A lone tryptophan sits among leucines, isoleucines and charged side chains on a helical face of the target, a bacterial ATP-cone domain-containing protein. Facing it is a 94-residue minibinder. Every structure and outcome here is a computed prediction, and none has been measured.

Target: MDQGVQVKKRDDGTLQPFDRNKVYNSLTAAGVMSNEAECLTVLMEHWVTRNAQSQVVKSSDIRGILIELLKILNPQVATVFESYKKP

Starting binder, the first lead: QDFSEKDSTIYLMAKAIYKIIIKAVAKKKKIDIDDAKKIAKEAKKQTKKYIDKAEAKSEREKMLLKLLKFVIDNPDVLLEIMKAMKKGFPFESQ

Predicted complex (target, then binder):
């Protein structure tokens, strides 16, 4: 099955394919080191695949999980990431 | 000011798993599925007390707990995470 997980945008409900580069780039922009950003990106790829409902996951859920993970890894970066407008 | 040290059991669980993973990837140049299985077993052992007592009071905490259990219960996923973390070490640039 090669359809990939779709991300439902919060503000207009449109669907976009899950884009790992968006996750990775948002993390590095907030100051996450490249290895941790890649680790979190890989983790999110697996999480969305396993937790999608009919191949769909909410962008707000992705953001929420990333925030909680960043709080563990680097609270200062988590604060920066939380101030970011939703994707 | 809202900063405070959180002693959430879920946070302690996540921190323990992170420390185990970091130590493993820092010490080995090559990581395979057998390494991931060993680390998953160690992580389950060290976090069992946290899993049994975890109280997720928010939707974010529920999602985090589910994610942490997913990682330690799935060595193939853990392997990919360990390999990704490994990419940031000097050996990856070869």
């Amino acid at each position: 099955m090669d359809q990939g997980v779709q991300v439902k945008k919060r503000d207009d409900g449109t669907l976009q394919p899950f884009d790992r580069n968006k996750v990775y780039n948002s993390l590095t922009a907030a100051g996450v080191m490249s290895n941790e950003a890649e680790c979190l990106t890989v983790l999110m790829e697996h999480w969305v695949t396993r937790n999608a409902q009919s191949q769909v996951v909410k962008s707000s859920d992705i953001r929420g999980i990333l925030i909680e993970l960043l709080k563990i890894l680097n609270p200062q970066v988590a604060t920066v990431f939380e101030s970011y407008k939703k994707p | 000011q809202d900063f405070s040290e959180k002693d959430s059991t879920i946070y302690l669980m996540a921190k323990a798993i992170y420390k185990i993973i970091i130590k493993a990837v820092a010490k080995k140049k090559k990581i395979d599925i057998d390494d991931a299985k060993k680390i998953a077993k160690e992580a389950k052992k060290q976090t069992k007390k946290y899993i049994d007592k975890a109280e997720a009071k928010s939707e974010r905490e529920k999602m985090l707990l589910k994610l942490l259990k997913f990682v330690i219960d799935n060595p193939d996923v853990l392997l990919e995470i360990m390999k990704a973390m490994k990419k940031g070490f000097p050996f990856e640039s070869q």

What happens with K66F, in the binder's third helix?

Result: The variant is predicted to bind worse. Lysine hydrogen bonds to target N51, whereas phenylalanine rests against N51 and W47. The ring apparently fails to repay the lost bond, and the starting design remains the current lead.

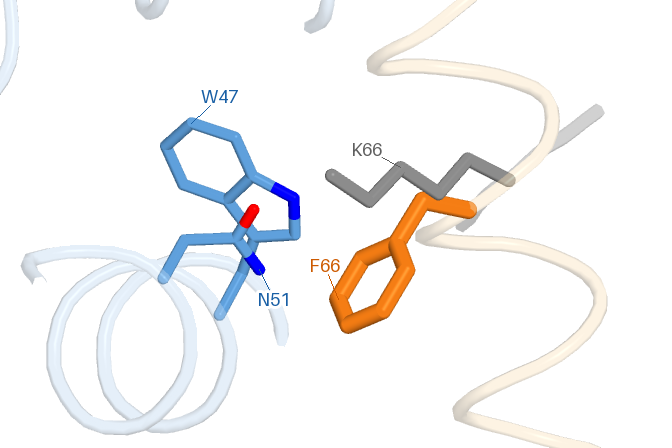
K66F beside target W47 and N51, with the old side chain gray, the new one orange and target residues blue. These views use one predicted model apiece and draw its polar contacts as dashes; only those that persist from model to model count as bonds in the text.

How does F89I, in a binder loop, fare?

Result: It is predicted to be tolerated, but is not kept. Either side chain only grazes target N35, so there seems little to gain or lose.

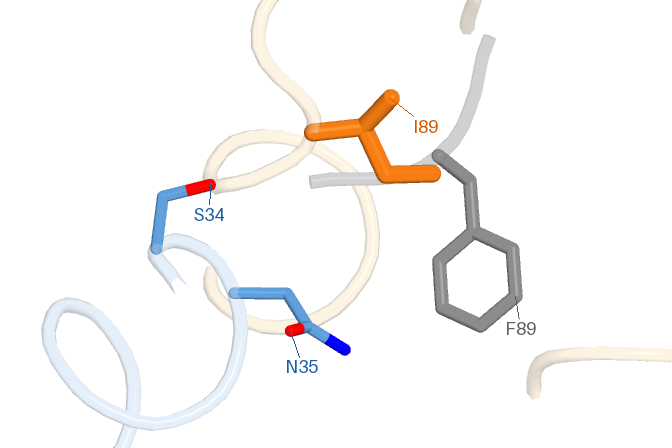
F89I near target S34 and N35, with the old binder laid onto the new pose.

What does F70Y, adding a hydroxyl in the third helix, do?

Result: This design is predicted to bind better and becomes the current lead. Both rings lie against target H46 and R50. Tyrosine may suit these polar neighbours, though no new contact explains the gain.

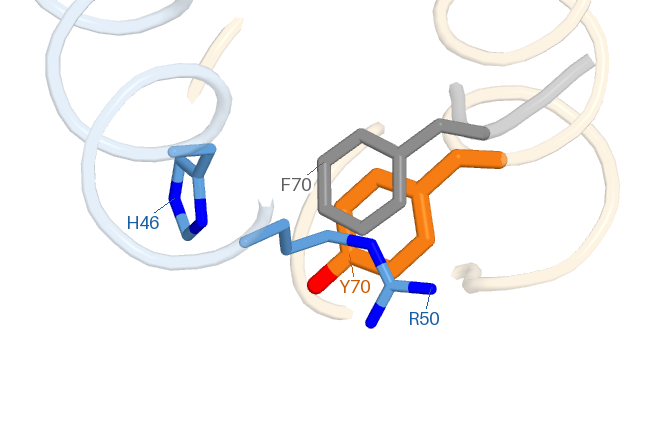
F70Y with target H46 and R50.

What comes of I81L, in the fourth helix?

Result: The substitution is predicted to be advantageous and is carried forward. Isoleucine touches only target L43, while leucine also reaches C39 and V42, and binder M85 picks up target E36. Branching farther from the backbone probably fits this hydrophobic patch more closely.

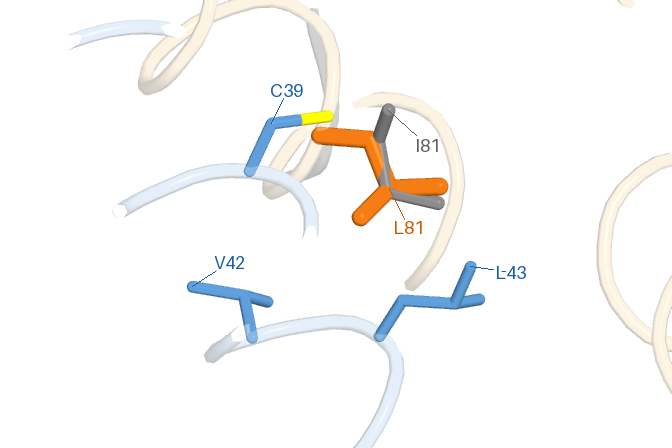
I81L with target C39, V42 and L43.

And Y11K, in the first helix?

Result: Predicted binding is about the same, so Y11 stays. Both residues lean on target I72, suggesting that lysine's hydrocarbon stem can stand in for the ring.

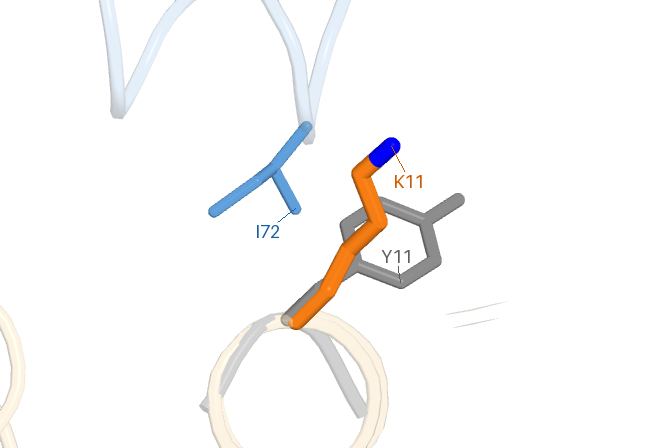
Y11K with target I72.

What if L81K places a lysine in the fourth helix?

Result: The variant is predicted to bind far worse and is dropped. Leucine nestles against target C39, V42 and L43, but with lysine the binder cannot be placed reliably. Burying a charge in that patch is the likely cost.

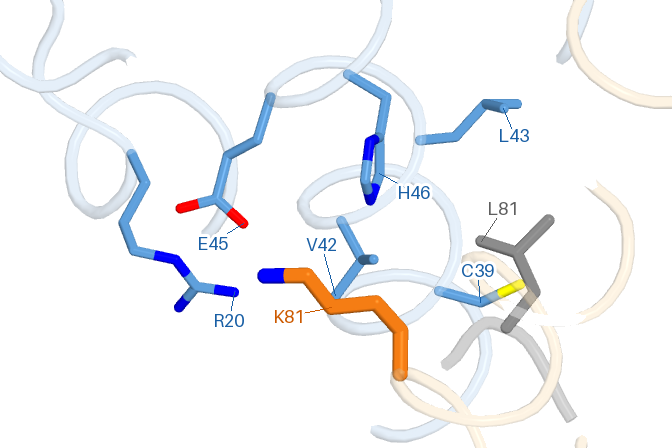
L81K laid onto the earlier design's pose, with target R20, C39, V42, L43, E45 and H46.

How about L64M/L81Y, spanning the third and fourth helices?

Result: The pair is predicted to be severely damaging. In the current lead, L64 meets target L69 and L81 covers the patch around target V42; the variant has no dependable pose. Tyrosine may be too bulky or polar there, but this step cannot separate the substitutions. Both leucines stay.

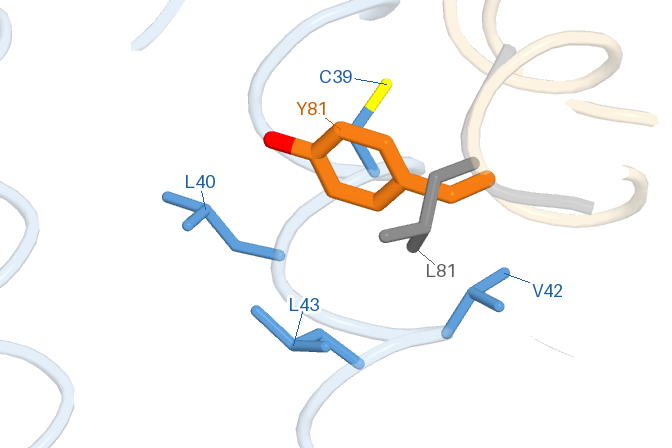
L81Y with target C39, L40, V42 and L43.

What follows from L67A, in the third helix?

Result: Predicted binding is far worse, so L67 is retained. Leucine presses against target L43 and W47, and with alanine the binder's placement becomes uncertain. A methyl group is presumably too short to fill this hydrophobic space.

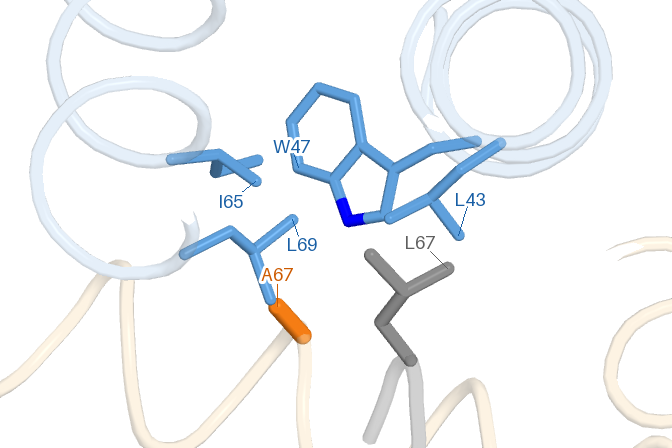
L67A with target L43, W47, I65 and L69.

Where does F3Y/A84G, in the opening loop and fourth helix, leave the design?

Result: It is predicted to bind far worse, and neither substitution is kept. Binder position 3 loses its faint touch on target E68 and K71. A84 sits against target E38 and C39, whereas glycine merely brushes N35 and E38. Lost packing and a looser helix are plausible causes, though neither substitution is tested alone.

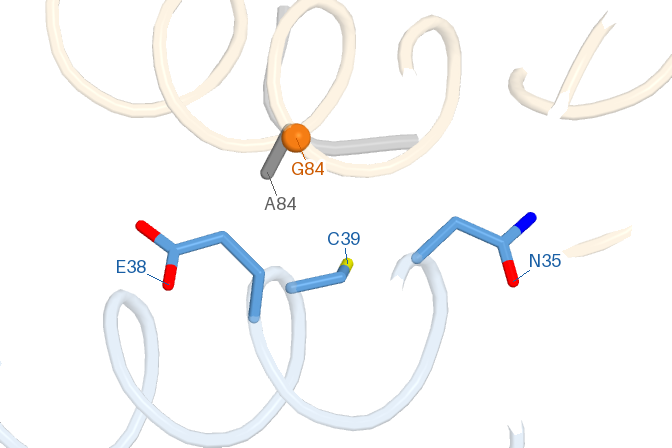
A84G with target N35, E38 and C39.

What is the effect of A14V/R60A, in the first and third helices?

Result: Together they are predicted to be advantageous, and both join the current lead. Valine extends position 14's reach from target I72 to L69 and L73 as well. Position 60 keeps target G64 but releases E68, which binder E61 and L64 now touch, bringing two negative charges close. Binder Y70 loses target H46. Fuller hydrophobic packing may outweigh these costs, but the credit belongs to the pair.

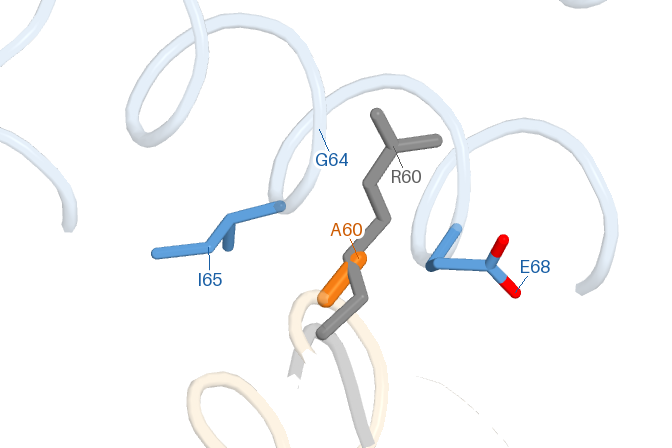
R60A with target G64, I65 and E68.

How does the third helix take M63N?

Result: The substitution is predicted to be tolerated, and M63 stays. Asparagine keeps methionine's contacts with target W47 and I65 and gives up D61, so that extra reach appears dispensable.

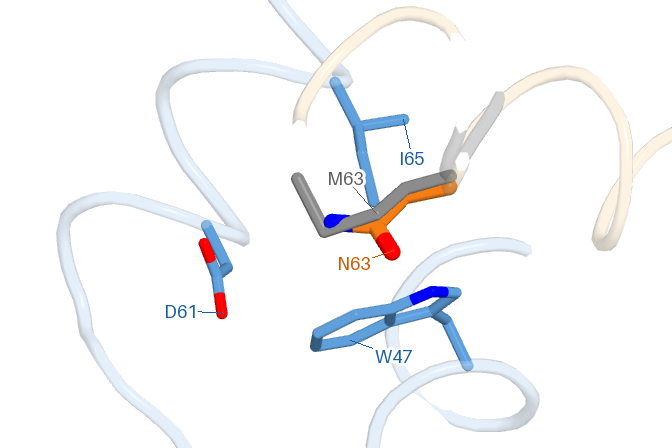
M63N with target W47, D61 and I65.

And the same exchange in the fourth helix, M85N?

Result: This variant is predicted to bind worse and is set aside. Methionine lies along target E36 and C39 and makes a backbone hydrogen bond to N35; asparagine retains only C39, perhaps because it is shorter. Target H46 also trades packing with binder E80 for Y70.

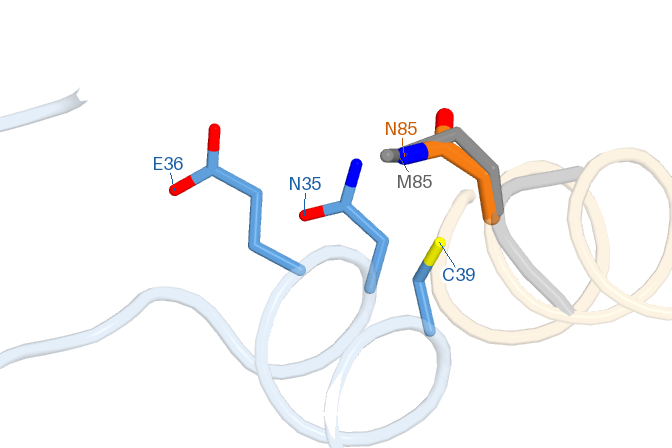
M85N with target N35, E36 and C39.

What about M85N/E92V, which also alters the binder's tail?

Result: The pair is predicted to be damaging, leaving the current lead unchanged. N85 hydrogen bonds to target N35 and touches C39 but still misses E36, and target H46 swaps partners as before. Position 92 makes no lasting contact either way, so M85N, given its showing alone, is the likelier cause.

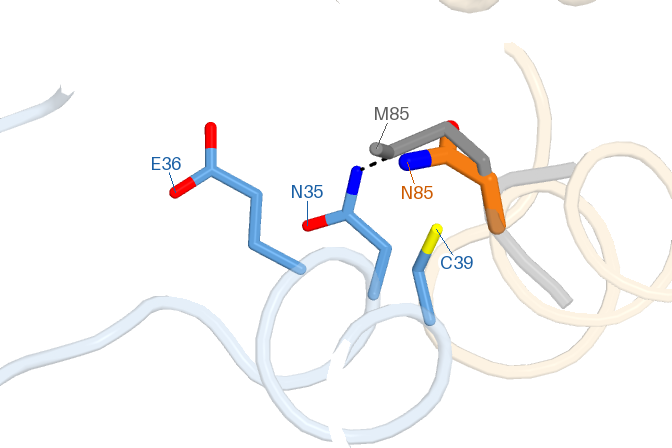
M85N in the paired variant, with target N35, E36 and C39.

What does F3Y/E59K, with a charge reversal in the third helix, bring?

Result: Predicted binding hardly changes, and neither substitution is adopted. Unlike glutamate, K59 engages the target, forming a salt bridge with its D61 but approaching its K58, so attraction and repulsion may cancel. Binder E61 stops packing against target E68. Position 3 stays free of the target, hinting that A84G drove the earlier loss.

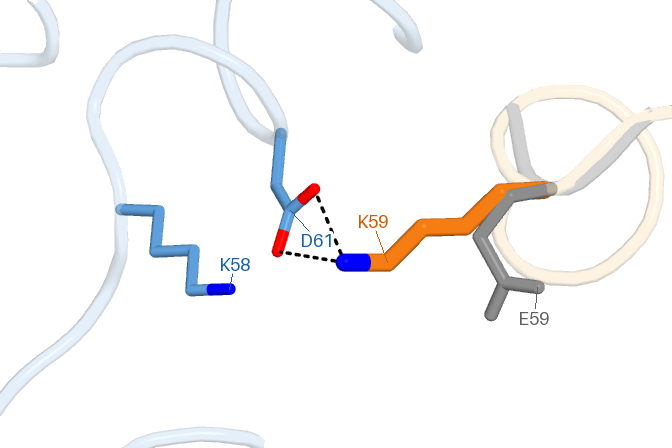
E59K with target K58 and D61.

How does G88Y, at the end of the fourth helix, turn out?

Result: It is predicted to be severely damaging, so G88 stays. Glycine skims target N35, while tyrosine meets Y24, S34, N35 and E38, and binder A84 gains target V42. However, binder M85 loses its backbone bond to target N35, and binder E80 its packing against target H46. The ring may lever the helix out of position despite its added contacts.

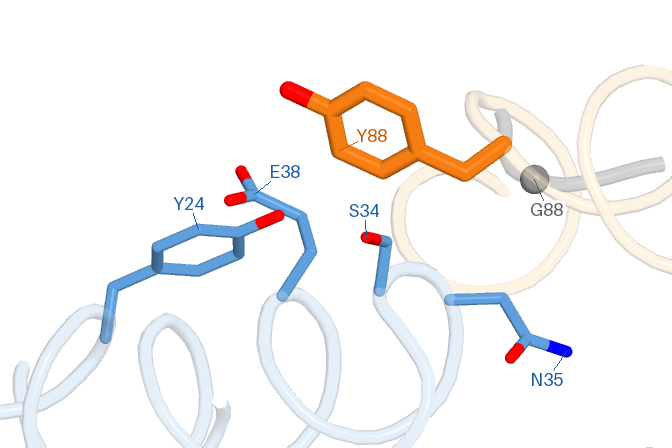
G88Y with target Y24, S34, N35 and E38.

What happens when E61Q/E92V removes negative charges from the third helix and tail?

Result: This step is predicted to be tolerated, with no gain to carry forward. Glutamine still rests on target E68 and replaces the like-charge encounter with a hydrogen bond. Position 92 remains unengaged, and binder E80 loses its packing against target H46. Exposure to water may blunt the new bond's value.

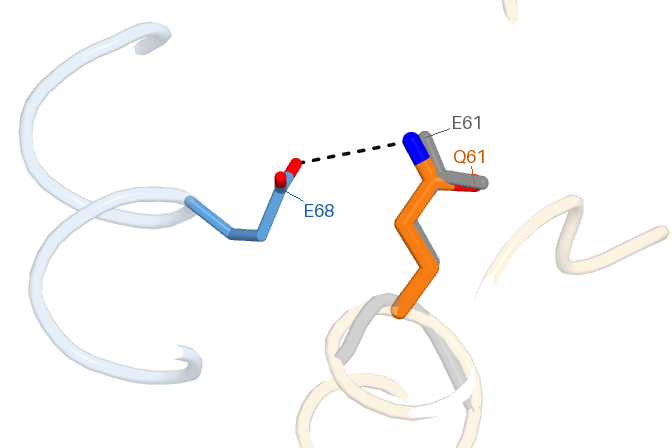
E61Q with target E68.

The best design overall carries A14V/R60A/F70Y/I81L and is predicted to bind far better than the start, with a confidently modelled interface.

Final binder: QDFSEKDSTIYLMVKAIYKIIIKAVAKKKKIDIDDAKKIAKEAKKQTKKYIDKAEAKSEAEKMLLKLLKYVIDNPDVLLELMKAMKKGFPFESQ

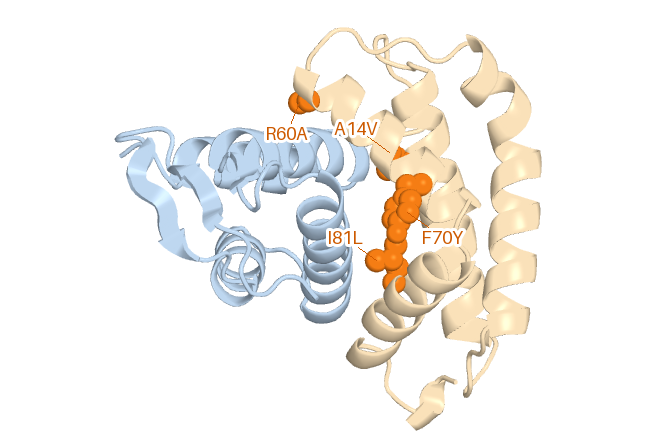
The final complex, with the target pale blue, the binder pale orange and the side chains that differ from the start as orange spheres.

So what does this target want from a binder? The predictions favor well-fitted hydrophobic side chains at the centre: leucine at 67 against target L43 and W47, and leucine at 81 against target C39, V42 and L43. Around them, they favor methionine at 85, tyrosine at 70 beside target R50, and valine at 14 together with alanine at 60. The fourth helix seems to need small residues too, glycine at 88 and probably alanine at 84.

Binder positions 11, 63 and 89 look more forgiving, and new polar bonds from 59 or 61 bring no predicted gain in the pairs tried. The predictions argue against shortening L67, placing a charge or perhaps a large ring at 81, and using phenylalanine at 66, asparagine at 85 or tyrosine at 88.